The target is Regulator of ribonuclease activity B domain-containing protein.

Target sequence: MIIDEKSTSDVLKQYQELGFDLTKPMIIEFFIGGSQKNLQSIESQLISYRQDFQISIEQDEFGEMWTCYCSVNIVPSLENILAIETTLFGIAQKNDCNYEGFGSYGN

Starting binder sequence: GYRLEFREDGSIVARADSEEDARAAAREARAEARRRALEEGREYRSVFYVLIYPDGDSYIVEVIPYPARQ

All structures and changes in binding described here are computational predictions, not experimental observations.

## Variant 1

Q: What does V47R+I52V do to the starting binder?

A: The variant is superior by the score and becomes the best design so far. On the binder's third strand, Val47 touched only target Glu100, while Arg47 also reaches Met1 and Tyr99. Binder Val52 stays against target Tyr105 but loses a backbone hydrogen bond to Ser104. Arginine's length and charge may suit its acidic neighbour, though neither mutation is tested alone.

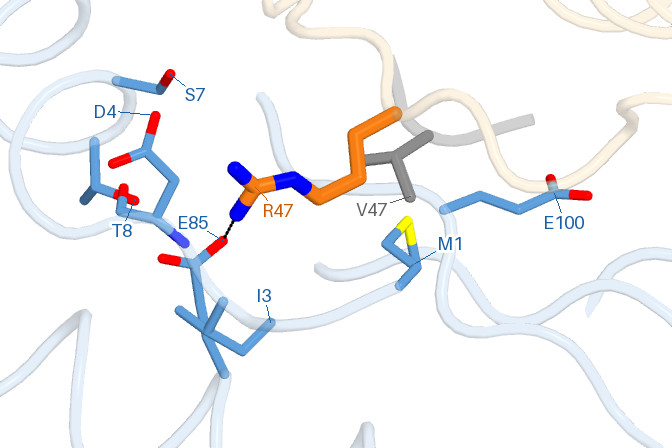
V47R, with the old side chain gray, the new one orange, and target residues including Met1 and Glu100 blue. Only one of the repeated predictions is pictured each time, with dashes for its possible hydrogen bonds; the text goes by what most predictions agree on, which may be fewer bonds.

## Variant 2

Q: How does R45D+L51I compare with the best design so far?

A: It scores about level and is set aside. Binder Ile51 meets target Gln14, Tyr15 and Leu18, just as the similarly hydrophobic leucine did. In the binder's loop, Asp45 gives up only a glancing contact with target Asn98.

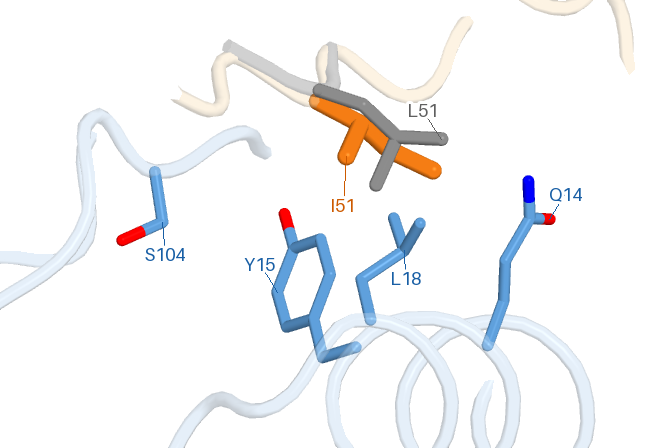
L51I beside target Gln14, Tyr15 and Leu18.

## Variant 3

Q: What follows from V50W+Y66Q?

A: Far inferior by the score, this variant is dropped. Binder Val50 formed backbone hydrogen bonds with target Phe102 and Ser104. Tryptophan touches more of the target but loses those bonds, suggesting that its bulk disrupts strand pairing. Binder Gln66 stays against target Ser7 but lacks tyrosine's hydrogen bond to Glu85, which may also matter.

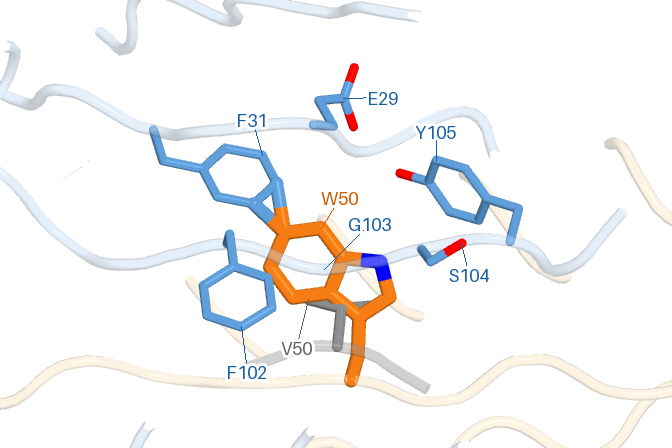
V50W among target Phe31, Phe102, Ser104 and Tyr105.

## Variant 4

Q: How does R27W+V52E fare?

A: It is far inferior by the score and is discarded. In the binder's helix, Trp27 cannot reproduce arginine's salt bridges to target Glu29 and Glu58. Binder Glu52 puts a charge where valine rested on target Tyr105, and that contact disappears. The binder also shifts position, and either mutation could be responsible.

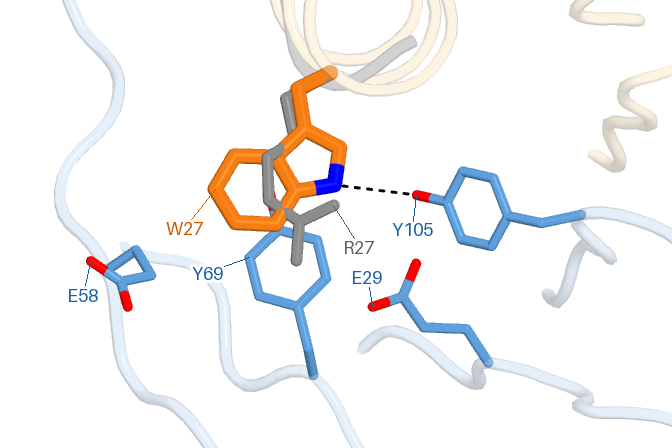
R27W near target Glu29, Glu58, Tyr69 and Tyr105.

## Variant 5

Q: What is the effect of R35L+L51G?

A: The result is inferior by the score and is not kept. Binder Leu51 lay against Gln14, Tyr15 and Leu18 of a target helix, and glycine has no side chain to cover them. This seems the likelier cause, since binder position 35 only grazes the target before and after.

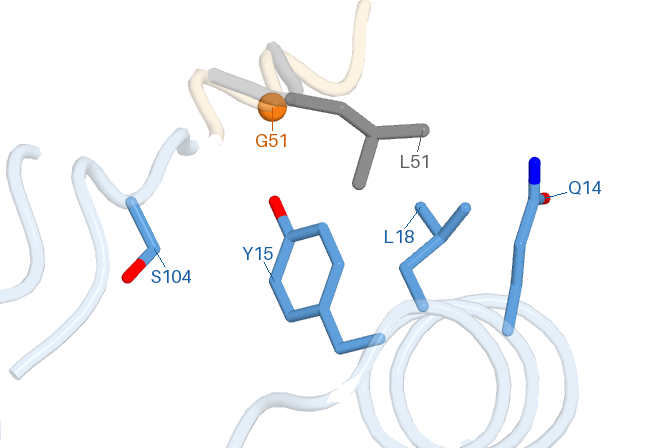
L51G facing target Gln14, Tyr15 and Leu18.

## Variant 6

Q: Where does L38R+A68L leave the design?

A: It comes out superior by the score, and both mutations carry forward. Binder Leu38 had no lasting contact, whereas Arg38 reaches from the helix to target Met65. Binder position 68 stays off the target, while binder Tyr49 gains a hydrogen bond to target Ser7. Arginine's reach may help, but its share is not isolated.

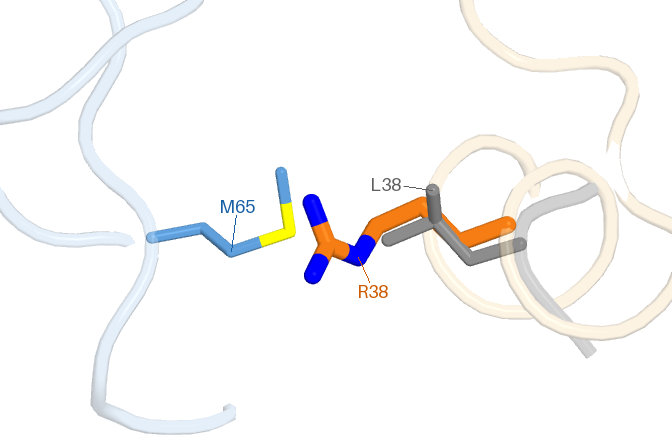
L38R next to target Met65.

## Variant 7

Q: What happens with R27L+R30N?

A: The pair is far inferior by the score, so both arginines stay. Binder Leu27 loses the salt bridges to target Glu29 and Glu58 and the hydrogen bond to Tyr105. Binder Asn30 loses the salt bridge to target Glu100 and the hydrogen bond to Thr67. The binder shifts, suggesting that long, positive side chains anchor its helix on this acidic sheet.

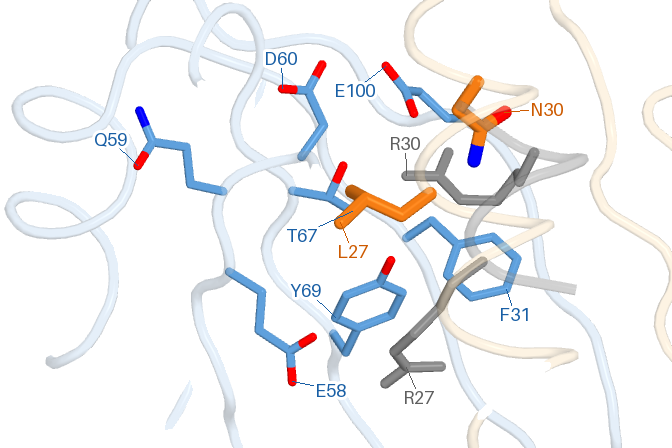
R27L+R30N with target Phe31, Glu58, Thr67, Tyr69 and Glu100.

## Variant 8

Q: How does R38A+R47Y compare?

A: By the score it is inferior, and it is left behind. Binder Ala38 no longer reaches target Met65. Binder Tyr47 keeps target Tyr99 and Glu100 and hydrogen-bonds to the backbone of Ile2, but loses Gly101. Reduced packing or the removal of positive charges could explain the decline.

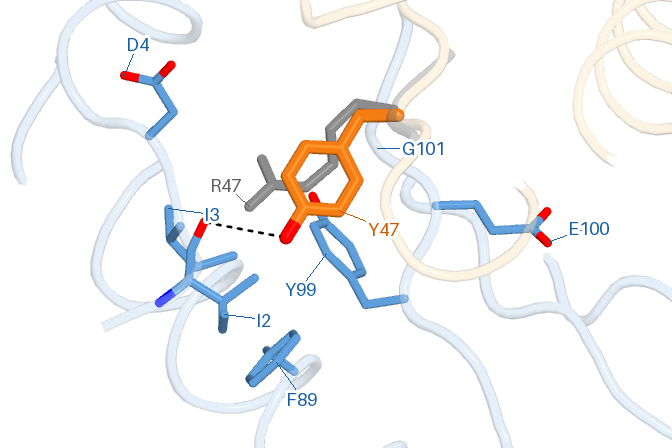
R47Y near target Ile2, Tyr99, Glu100 and Gly101.

## Variant 9

Q: What does E32R+Y44G bring?

A: Superior by the score, it becomes the best design so far. Binder Glu32 had no stable contact, while Arg32 lies against target Phe62, in an acidic loop that plausibly prefers a positive neighbour. Binder position 44 only brushes target Asn98 either way, so the contacts leave glycine's role unclear.

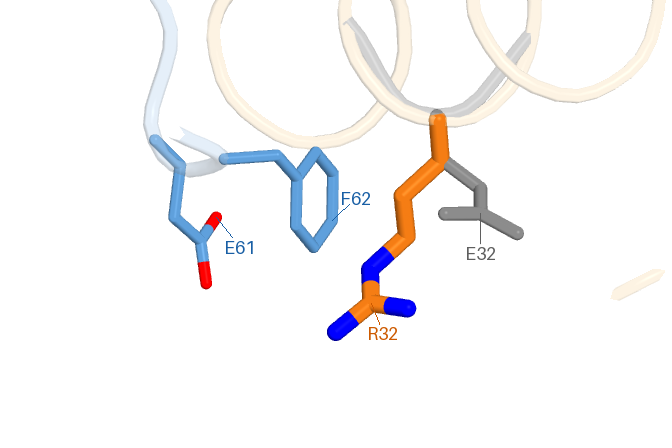
E32R beside target Glu61 and Phe62.

## Variant 10

Q: How does the design respond to F48G+Y49P?

A: It becomes far inferior by the score, and neither mutation stays. Binder Gly48 loses packing and backbone hydrogen bonding with target Glu100. Binder Pro49 retains target Val11 but loses tyrosine's contacts with Ser7, Gly101 and Phe102. Flexible glycine and proline, which lacks a backbone NH, are both poor strand formers and probably undermine the pairing.

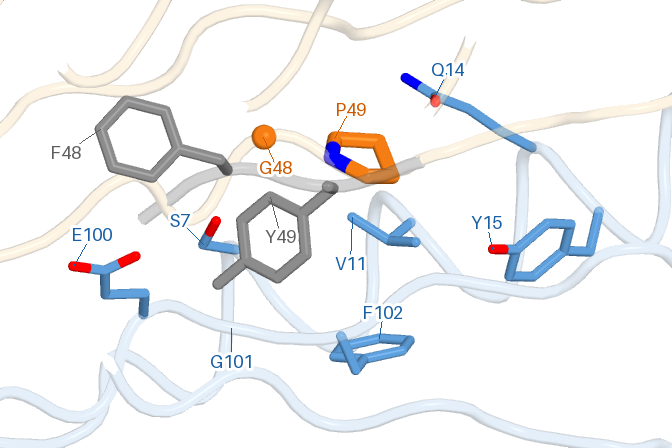
F48G+Y49P with target Ser7, Val11, Glu100 and Phe102.

## Variant 11

Q: What is the outcome of A31K+R47L?

A: The score is essentially unchanged, and the variant is not adopted. Binder Leu47 loses arginine's hydrogen bonds but still lies along target Tyr99, Glu100 and Gly101, hinting that packing matters more here than charge. Binder Lys31 keeps alanine's contact with target Asp60 but loses Phe62.

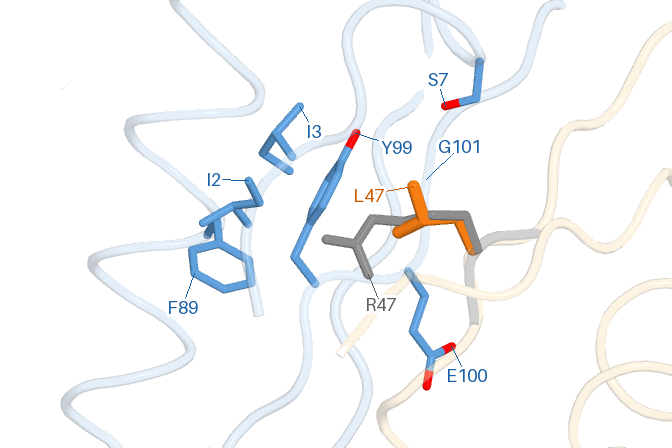
R47L alongside target Tyr99, Glu100 and Gly101.

## Variant 12

Q: How does V50I+L51I fare?

A: It roughly ties with the best design so far, which stands. Unlike tryptophan, binder Ile50 preserves the backbone bonds to target Phe102 and Ser104, probably because it resembles valine in shape. Binder Ile51 keeps target Gln14 and Tyr15 but loses Leu18.

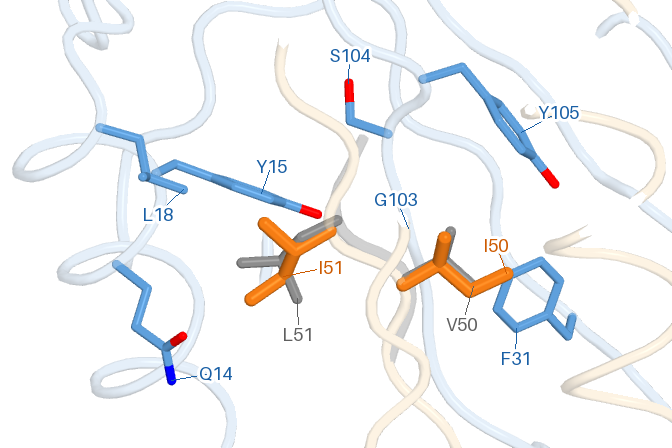
V50I+L51I near target Gln14, Tyr15, Phe31 and Ser104.

## Variant 13

Q: What comes of E43L+L51I?

A: This variant is superior by the score and is carried forward. Binder Ile51 trades target Leu18 for Val11. In the binder's loop, Glu43 skimmed target Asn98, and Leu43 skims Met65 and Glu100. Earlier variants containing L51I were neutral, so removing a negative charge near target Glu100 may contribute, but these faint contacts do not settle it.

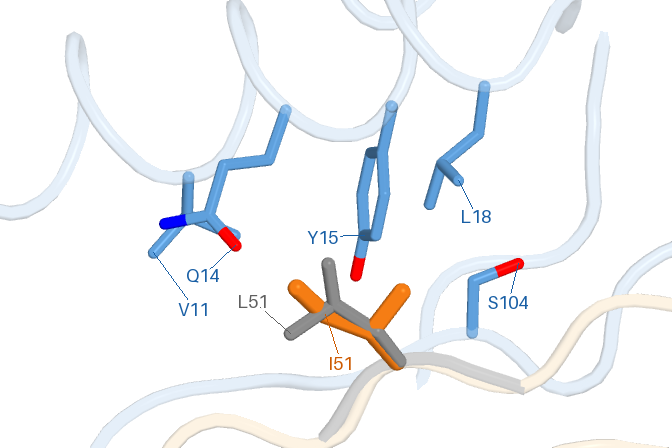
L51I among target Val11, Gln14, Tyr15 and Leu18.

## Variant 14

Q: What does Y49P+P54G do?

A: It proves inferior by the score and is dropped. Binder Pro49 again keeps only target Val11, losing the hydrogen bond to Ser7 and the packing against Gly101 and Phe102. Binder position 54 has no regular target contact in either form, so the missing tyrosine is the likelier cause.

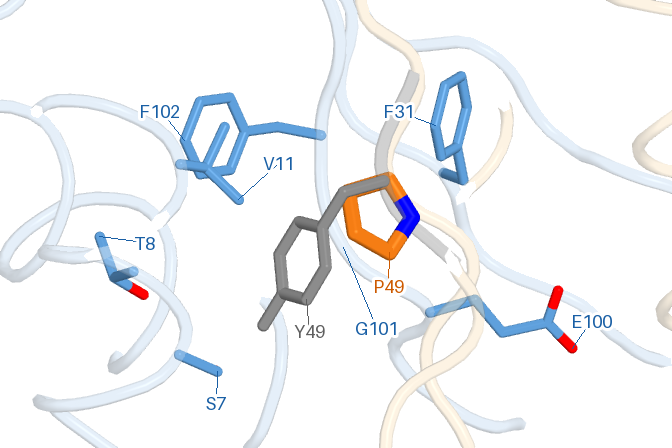
Y49P near target Ser7, Val11, Gly101 and Phe102.

## Variant 15

Q: Where does R32W+R35L stand?

A: It is about even by the score and is not retained. Both binder positions still touch target Phe62. Binder Leu35 exchanges a salt bridge with target Glu64 for contact with Met65, and binder Arg34 gains a salt bridge to target Asp60, so losses and gains may cancel.

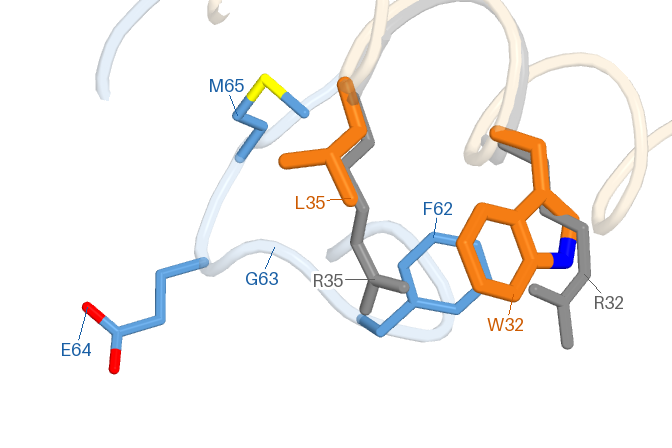
R32W+R35L beside target Phe62, Glu64 and Met65.

## Variant 16

Q: What results from R32Y+Y66L?

A: The score hardly moves, and the best design so far stays. Binder Tyr32 takes over arginine's contact with target Phe62, and binder Leu66 replaces tyrosine against target Ser7. Both sites appear to accept different side chains that maintain the packing.

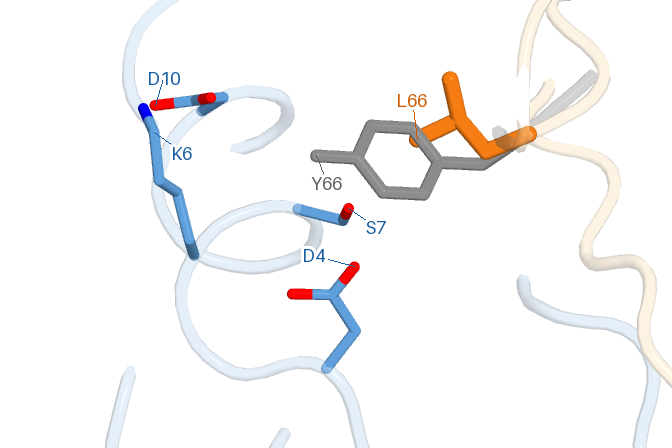
Y66L near target Asp4, Lys6, Ser7 and Asp10.

## Variant 17

Q: How does E28R+Y49Q turn out?

A: It is inferior by the score and is set aside. Binder Arg28 turns a like-charge encounter with target Glu61 into a salt bridge. However, binder Gln49 keeps only target Val11, losing Ser7, Gly101 and Phe102. Losing tyrosine's broad ring and hydroxyl probably outweighs the new charge pairing.

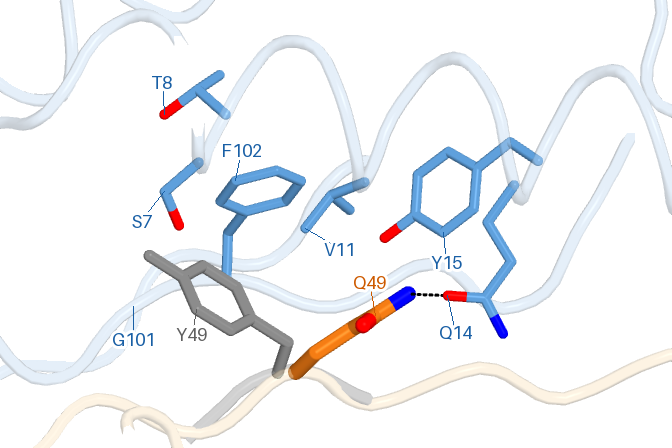
Y49Q with target Ser7, Val11, Gly101 and Phe102.

## The final design and its lessons

Variant 13 is the overall best, far superior to the start by the score, with a confidently predicted interface. It carries E32R+L38R+E43L+Y44G+V47R+L51I+I52V+A68L.

Final binder sequence: GYRLEFREDGSIVARADSEEDARAAAREARARARRRAREEGRLGRSRFYVIVYPDGDSYIVEVIPYPLRQ

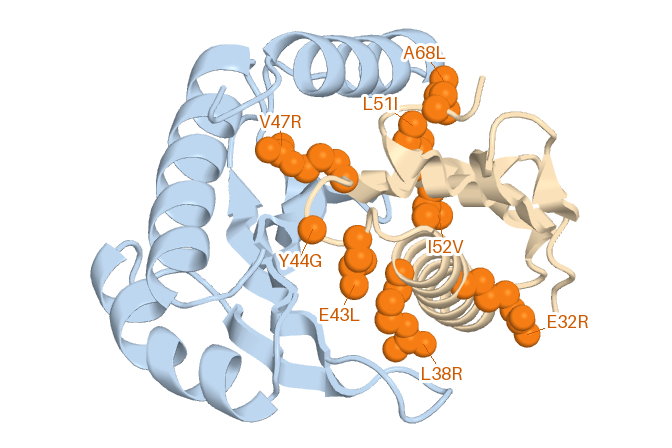
The final complex, with the target pale blue, the binder pale orange, and side chains that differ from the start as orange spheres.

The predictions favor a binder strand whose positions 48, 50 and 52 pair with the backbone of target Glu100, Phe102 and Ser104. Along that binder strand, they favor tyrosine at 49, valine or isoleucine at 50, and leucine or isoleucine at 51. Arginine or leucine fits at 47, and a hydrophobic residue at 52 covers target Tyr105.

They also favor an arginine-rich binder helix, with Arg27 bridging to target Glu29 and Glu58, and binder Arg30 and Arg34 to target Glu100. Binder positions 32, 35 and 38 suit side chains long enough to reach target Phe62 or Met65, and charge appears optional at 32 and 35.

Although mutations come in pairs throughout, the predictions argue against glycine or proline in the paired strand, tryptophan at 50, a negative charge at 52, and removing binder Tyr49 or the arginines at 27 and 30.